# Mutating a nanobody against a Marinomonas YraN family protein

The starting design was a 113-residue nanobody that sat against the strands, loops and a helix of its target, a YraN family protein from Marinomonas. Every structure and outcome described here was predicted by computer, and none was tested at the bench.

Target sequence: MQRKQAQTNDLPLKKTIGNQAEKLAKLFLENENLTFIENNFLCQFGEIDLIFTDSNSIIFVEVRYRSSKSRGSAAESITLSKQRKVSKSAQYWLKKQQLELSPIRFDAILFDGEVSINNLNWIKAIF

Starting design: DVQLQASGGGSVQAGGSLRLSCVASQNISGVNLLGWYRQVPGSQRERVALILGGLRLYAGSVEGRFTISRDNAKNSIYLQMNNLKPEDSAVYYCRAYFGQDYWGQGTQVTVSS

In silico complex, binder last:
Amino acid sequence: MQRKQAQTNDLPLKKTIGNQAEKLAKLFLENENLTFIENNFLCQFGEIDLIFTDSNSIIFVEVRYRSSKSRGSAAESITLSKQRKVSKSAQYWLKKQQLELSPIRFDAILFDGEVSINNLNWIKAIF
Amino acid sequence: DVQLQASGGGSVQAGGSLRLSCVASQNISGVNLLGWYRQVPGSQRERVALILGGLRLYAGSVEGRFTISRDNAKNSIYLQMNNLKPEDSAVYYCRAYFGQDYWGQGTQVTVSS
């Protein structure tokens, strides 16, 4: 009698991988001397995955994941439509803080393949 | 819950100085969003100064005159206000973000010409 019948994986795999990607991105950026402010900011225009500062700017970070077997790289998944939503969400966050004139930057943390440091690409000022 | 106690307000003549203090009931050393806001009756609460991670950000009307600082050992946030103007008269509120916003009770600053 086989007792090794694995339960089908009924974890929401995409959600679990997404959570892992954001956690690793946060730790990576903290080790790069950025200061974490907030995660998963949600508003009527969309959401911002991570918000950091460095010594000069407020940095809005998009975290993306693509399997190495997916079509194209993770960088190709950031469409003009997504860029507009992220920009509007960032302006909404800045308005709430009354920081509309502050220096800002939009970065991406992209994982091509497994969610690991080796597959992590940090692209500064992606738009 | 986090409690913030603001103090140091008062009356002063234009050109004078005041230092506001805000003491938190919990350790602020890990808090990366701290600030001072002000409000005159009938107006929206206005950001005066903000510590945001490694940044210190000021409203244009106070830049060069006001300095925000923190002392983590005393769980305190400060606002040094120099060269005060009648337009600086307001109730000043401190802010700290511990996963959600907490506000002090306010301290009145009155600047006479």

Numbering is sequential along each chain and follows no antibody scheme. The binder's CDR2 loop presented a cluster of leucines. Leu50 and Leu57 rested on target Leu99, Leu52 nestled among target Ile37, Thr53, Ile58 and Trp93, and Leu55 lay along target Thr53, Ser55, Asn56 and Ser57.

Polar contacts surrounded this cluster. In CDR1, Asn32 touched target Thr35 and hydrogen-bonded to the backbone of target Phe36. Framework residues Arg45 and Arg47 hydrogen-bonded to target Gln98, and Arg95 in CDR3 to target Gln97. Each variant was built on, and compared with, the best design up to that point, called the reference.

## L57D

Introducing L57D was predicted to raise binding, and the variant became the reference. Asp57 still lay against target Leu99, and the changes came elsewhere. Binder Leu33 reached target Trp93 and Gln97, and binder Tyr37 hydrogen-bonded to the Gln97 backbone. Meanwhile, binder Leu52 stopped packing against target Ile37 and Thr53, and binder Arg47 left target Leu99. The benefit may have come from the binder settling toward the helix.

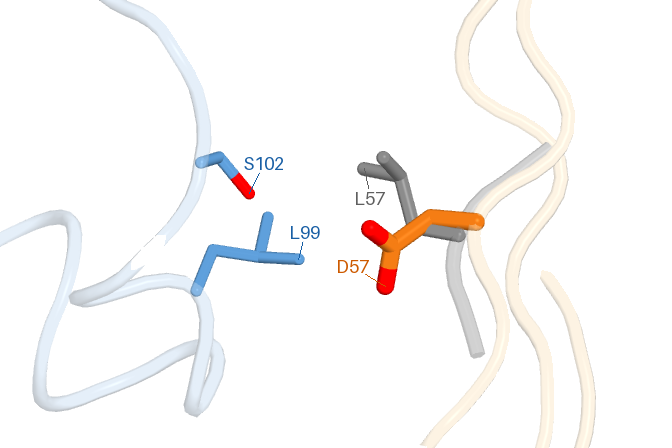
L57D beside target Leu99 and Ser102, with the old side chain in gray, the new one in orange and target residues in blue. Only one of the repeated predictions is pictured each time, with dashes for its possible hydrogen bonds; the discussion ignores those that don't recur across predictions.

## L52H, G53M and D57Y

With L52H, G53M and D57Y, the modelled association deteriorated sharply. Leu52 had made a backbone hydrogen bond to target Thr53 and, like Asp57, touched target Leu99, while Gly53 had grazed target Thr35 and Thr53. The variant could not be placed reliably. All the new side chains were larger, so crowding is plausible, but no single mutation can be blamed.

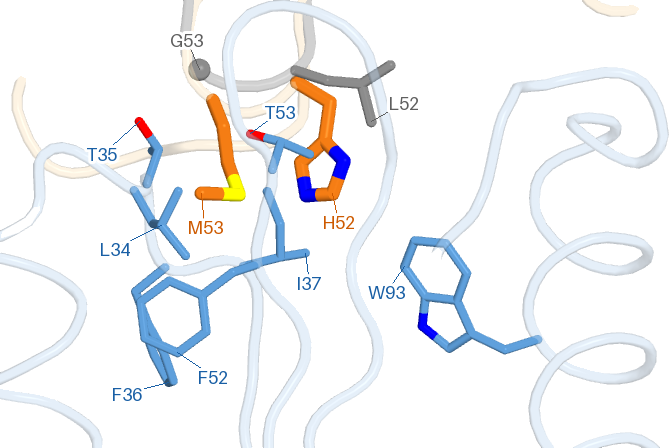
L52H and G53M laid onto the reference pose, near target Thr35, Ile37, Thr53 and Trp93.

## L52I

Introduced into the binder, L52I gave a predicted affinity that was about the same, and the reference was kept. Ile52 lacked leucine's backbone hydrogen bond to target Thr53, but packed against that residue and still reached target Leu99. One aliphatic side chain apparently stood in for another of equal size.

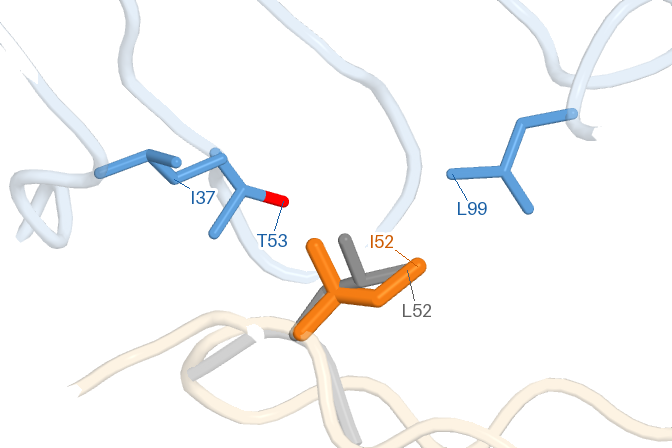
L52I among target Ile37, Thr53 and Leu99.

## L52F and Y97W

Placed in the reference, L52F and Y97W seemed highly unfavorable to predicted binding. Leu52 had sat by target Thr53 and Leu99, and Tyr97 had leaned on and hydrogen-bonded to target Glu38. No dependable pose emerged. Phenylalanine adds rigid bulk and tryptophan lacks tyrosine's hydroxyl, so either could have been responsible.

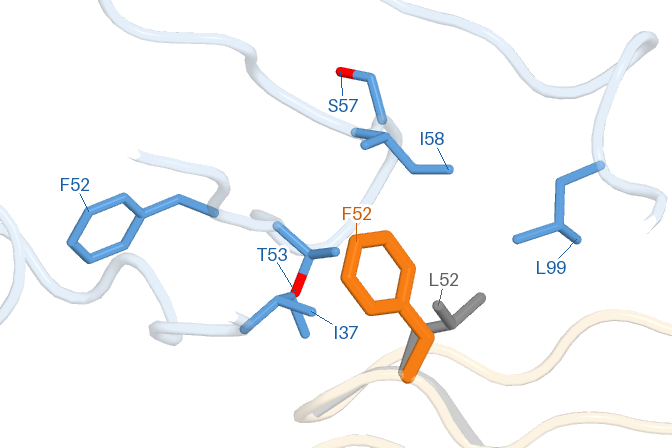
L52F laid onto the reference pose, near target Ile37, Thr53, Ile58 and Leu99.

## L52I, G54K and L55Q

The affinity of the variant with L52I, G54K and L55Q was estimated to be higher than that of the reference, and all three were carried forward. Gln55 kept leucine's contacts with target Ser55 and Asn56 and added hydrogen bonds to target Thr53 and the Asp54 backbone. Ile52 rested on target Thr53 and Leu99, Lys54 found no lasting partner, and binder Asp57 eased away from Leu99. An amide suits this polar loop, and L52I alone had been neutral, so Gln55 is a plausible contributor, although its effect was not separated from that of Lys54.

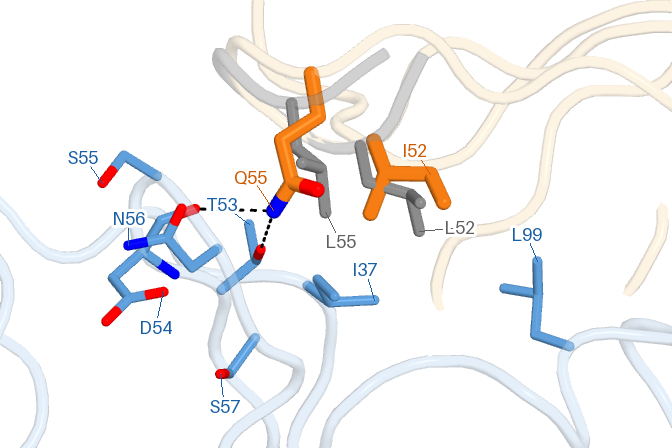
L55Q and L52I with target Ile37, Thr53 through Ser57, and Leu99.

## L33F

Predicted affinity after L33F was greatly reduced. Leu33 had fitted among target Ile37, Trp93 and Gln97, where strand meets helix, and with phenylalanine the binder had no convincing placement. Both residues are hydrophobic, which suggests that the ring was the wrong size or shape for this niche.

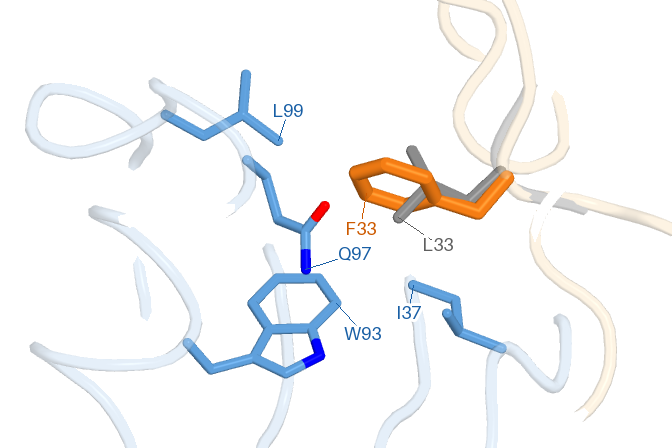
L33F laid onto the reference pose, with target Ile37, Trp93, Gln97 and Leu99.

## G99S

Introducing G99S was predicted to lower binding. Gly99 had only brushed target Glu38, and serine brushed both Glu38 and Asn39, so the contacts do not explain the loss. Glycine may have allowed a CDR3 backbone shape that serine adopts less easily.

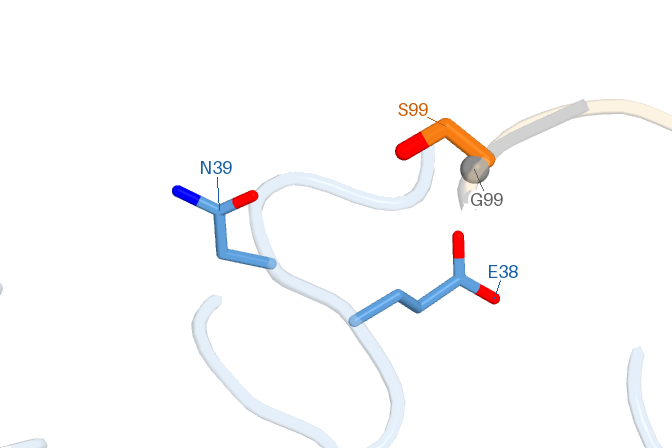
G99S beside target Glu38 and Asn39.

## D57N and Y97L

With D57N and Y97L, the computed association deteriorated greatly. Asn57 sat more closely against target Leu99 than aspartate had. Binder Leu97 still touched target Glu38, but lost tyrosine's hydrogen bond to it and the contact with target Trp93. Losing the hydroxyl and ring is the more visible explanation, though removing the charge at position 57 may also have mattered.

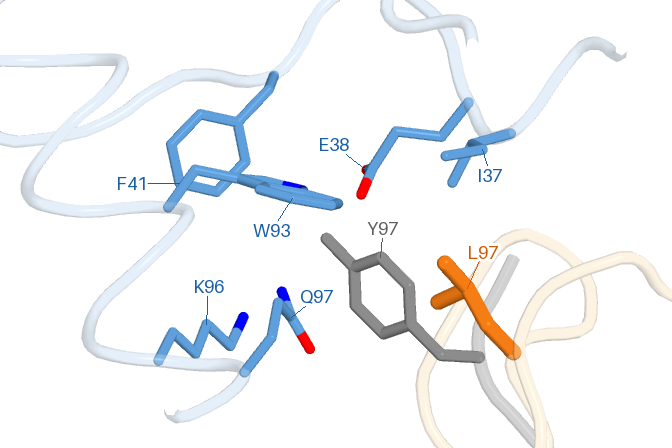
Y97L with target residues including Glu38, Phe41 and Trp93.

## G30N and L50N

Together, G30N and L50N gave an improved predicted affinity, and both entered the reference. Position 30 had no stable target contact before or after, and Asn50 only skimmed target Leu99, against which leucine had packed. The contacts do not account for the gain, a reminder that less packing need not mean a poorer design.

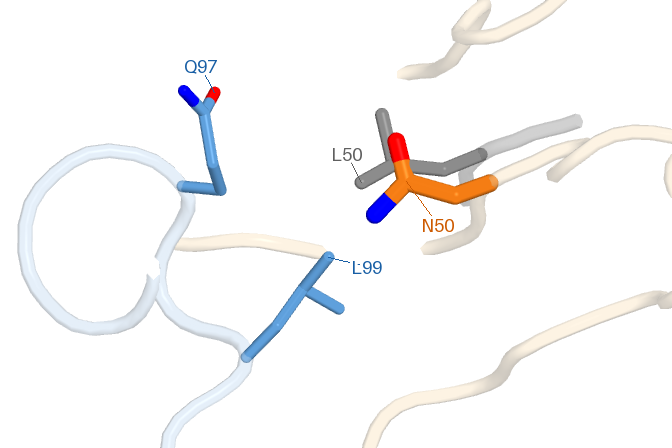
L50N near target Gln97 and Leu99.

## I52L and D57E

In the model, I52L and D57E seemed unfavorable to binding. Leu52 kept target Thr53 but exchanged Leu99 for Ile37 and Ile58, while Glu57 lightly touched target Leu99 and Ser102. Binder Tyr97 gained contact with target Gln97, but binder Gln55 lost its hydrogen bonds to target Thr53 and Asp54 and its contact with Asn56. These conservative substitutions may have done their harm by displacing a neighbor.

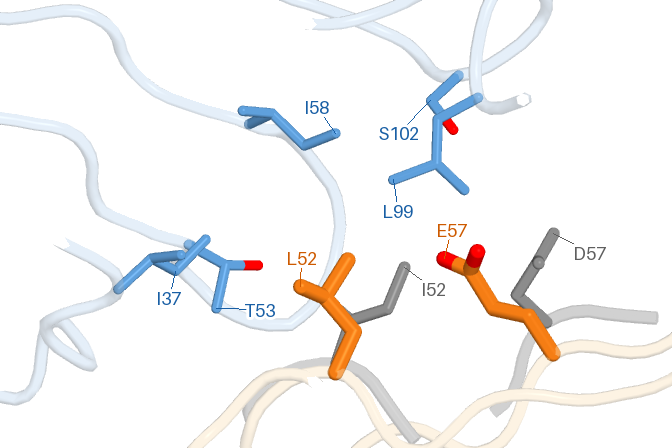
I52L and D57E with target Ile37, Thr53, Ile58, Leu99 and Ser102.

## I52T, Q55L and D101Y

The affinity of the variant with I52T, Q55L and D101Y was estimated to be far below that of the reference. Ile52 had packed against target Thr53 and Leu99, Gln55 had hydrogen-bonded to the target's polar loop, and Asp101 had just reached target Lys96. The new pose was too uncertain to read. Each mutation removed something potentially useful: hydrophobic surface, an amide or a complementary charge.

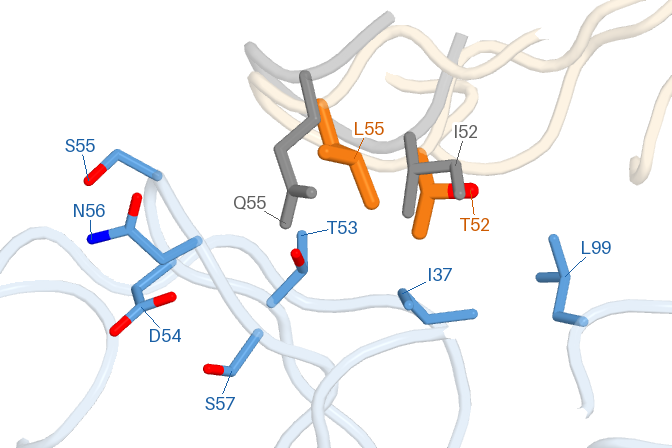
Q55L and I52T laid onto the reference pose, with target Ile37, Thr53 through Ser57, and Leu99.

## N50L, Q55L and D57L

Computed affinity after N50L, Q55L and D57L, which restored the starting leucines at these positions, was much reduced. Leu50 regained its packing on target Leu99 and Leu57 grazed it, but Leu55 could not replace glutamine's hydrogen bonds. Binder Ile52 moved from target Leu99 toward Ile37 and Ile58, and binder Tyr37 lost its hold on target Gln97 and Gln98. The greasier CDR2 appeared to favor a seating like that of the starting design.

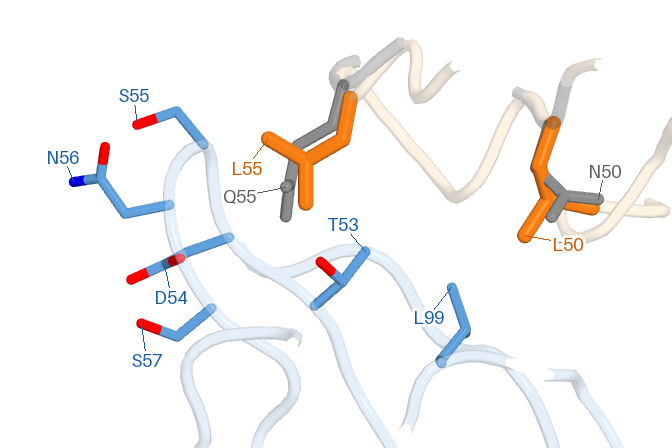
Q55L and N50L with target Thr53 through Ser57 and Leu99.

## Q55E

Introducing Q55E was predicted to lower binding steeply. Gln55 had hydrogen-bonded to target Thr53 and the backbones of Asp54 and Ser57, whereas glutamate retained only packing against target Ser55. Glutamate has nearly the same shape, but its charged side chain cannot donate hydrogen bonds and may be repelled by target Asp54. This single change points to the value of the amide itself.

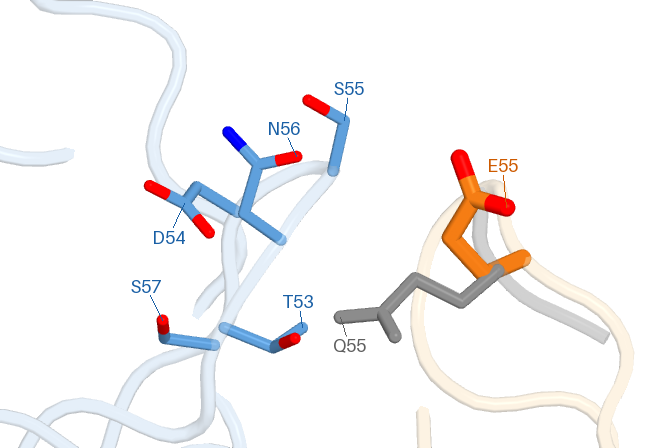
Q55E beside target Thr53, Asp54, Ser55, Asn56 and Ser57.

## R95T

With R95T, the modelled association deteriorated severely. Arg95 had hydrogen-bonded to target Gln97, and the variant had no trustworthy pose. Threonine is probably too short to span that gap, although arginine may also have supported the shape of CDR3.

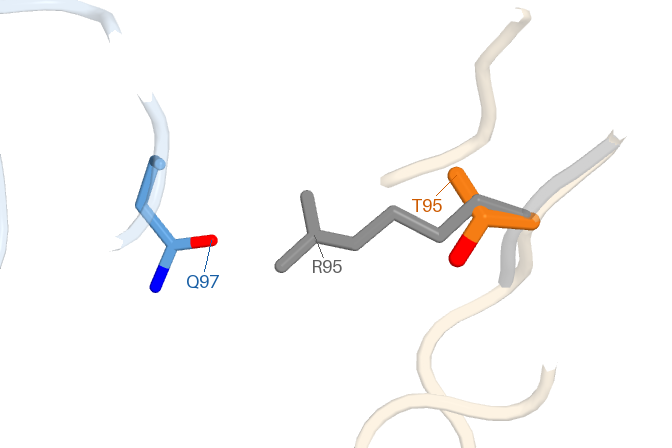
R95T laid onto the reference pose, opposite target Gln97.

## I52S and Y97H

Introduced into the binder, I52S and Y97H left its predicted affinity badly compromised. Ile52 had engaged target Thr53 and Leu99, and Tyr97 target Glu38, but the variant's position could not be established. Serine offers little hydrophobic surface and histidine has a shorter reach than tyrosine, so either site, or both, may have suffered.

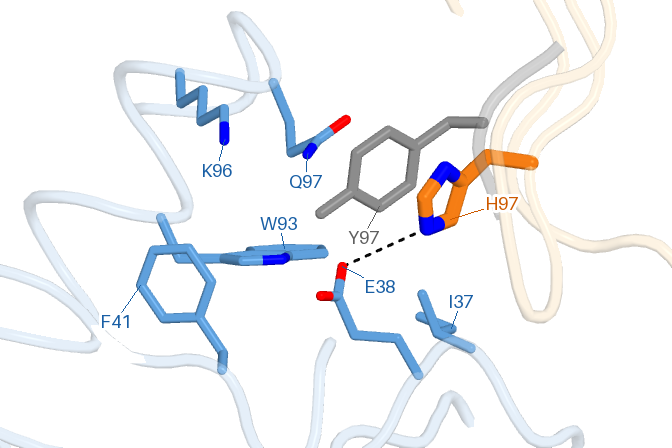
Y97H with target residues including Glu38, Phe41 and Trp93.

## F98D

F98D seemed favorable to predicted binding, and the variant became the reference. Phe98 had made only glancing contact with target Ile37, and Asp98 did likewise with Ile37 and Glu38. These contacts do not explain the gain, particularly with another acid nearby. One possibility is that a polar residue better suited a loop position that buried little against the target.

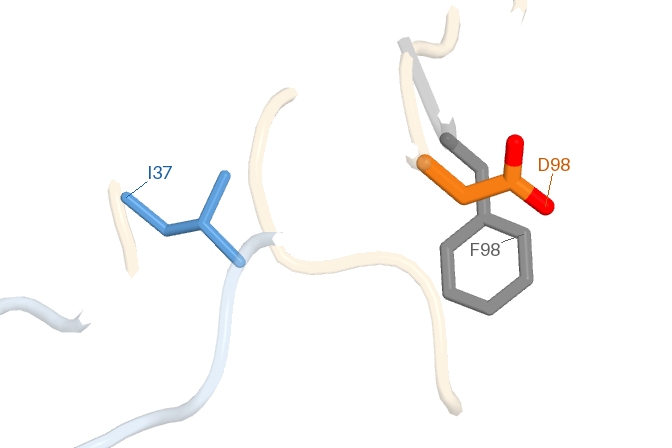
F98D beside target Ile37.

## N32D, Y97L and D98N

The variant with N32D, Y97L and D98N had an estimated affinity far lower than that of the reference. Asn32 had hydrogen-bonded to the backbone of target Phe36, Tyr97 had engaged target Glu38 and Trp93, and Asp98 had been peripheral. No reliable complex was obtained. The loss of hydrogen-bond donors at binder positions 32 and 97 is a reasonable explanation, but the effects cannot be separated.

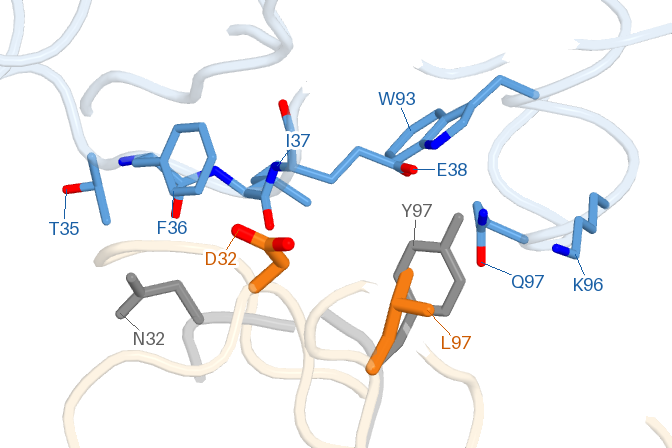
Y97L and N32D laid onto the reference pose, near target Thr35, Phe36, Glu38 and Trp93.

## I52T

Expected affinity after I52T was sharply reduced. Thr52 kept contact with target Thr53 but lost Leu99. Binder Gln55 also lost its hydrogen bonds to target Thr53 and Asp54 and its packing against Ser55. Threonine is branched like isoleucine but smaller and polar, so hydrophobic bulk here probably helped hold the neighboring glutamine in place.

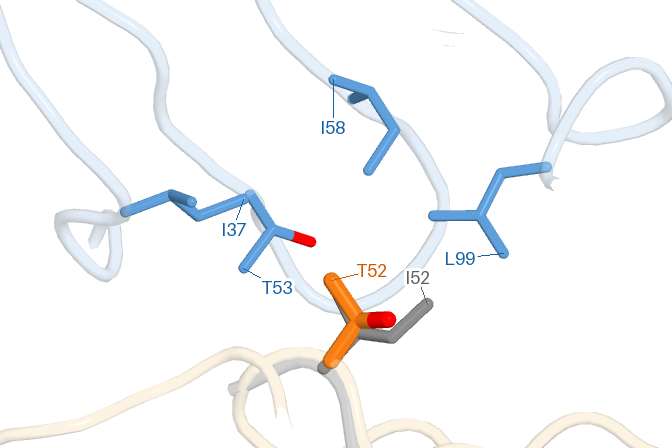
I52T among target Ile37, Thr53, Ile58 and Leu99.

## The resulting design

The best design was the F98D variant, which carried G30N, L50N, L52I, G54K, L55Q, L57D and F98D. It was predicted to be far better than the starting design, and its interface was modelled with confidence.

Final sequence: DVQLQASGGGSVQAGGSLRLSCVASQNISNVNLLGWYRQVPGSQRERVANIIGKQRDYAGSVEGRFTISRDNAKNSIYLQMNNLKPEDSAVYYCRAYDGQDYWGQGTQVTVSS

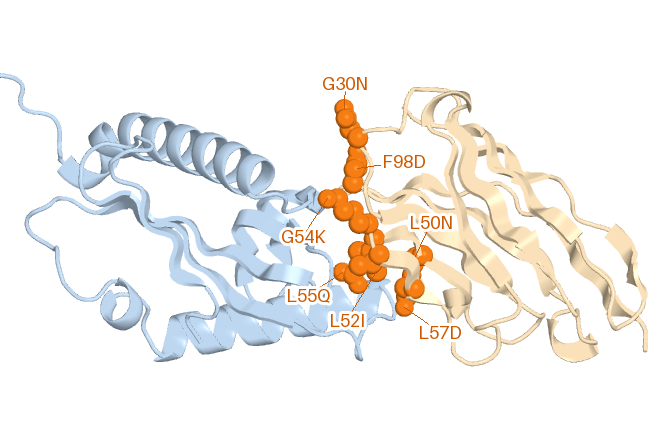
The whole final complex, with the target in pale blue, the binder in pale orange and the side chains that differ from the start as orange spheres.

## What this target wants from a binder

The predictions favored medium-sized aliphatic side chains at the center of the interface: binder Leu33 against target Ile37, Trp93 and Gln97, and binder Ile52 against target Thr53 and Leu99. Leucine did about as well at position 52 when compared directly, before Gln55 was present.

Around that center, they favored polar groups with the reach to form hydrogen bonds. Binder Gln55 met target Thr53 and the Asp54 backbone, binder Arg95 and Tyr37 met target Gln97, binder Tyr97 met target Glu38, and binder Asn32 met the backbone of target Phe36. Framework Arg45 and Arg47 held target Gln98, and binder Asp101 formed a salt bridge with target Lys96. Of these, only Gln55 and Arg95 were tested by single mutations. At binder positions 57 and 98, aspartate was preferred to the original hydrophobic residues.

The predictions argued most directly against phenylalanine at binder position 33, threonine at 52 or 95, glutamate at 55 and serine at 99. Rings at position 52, replacements for Tyr97 and a return to a leucine-rich CDR2 also fared poorly, although that evidence came from combined mutations.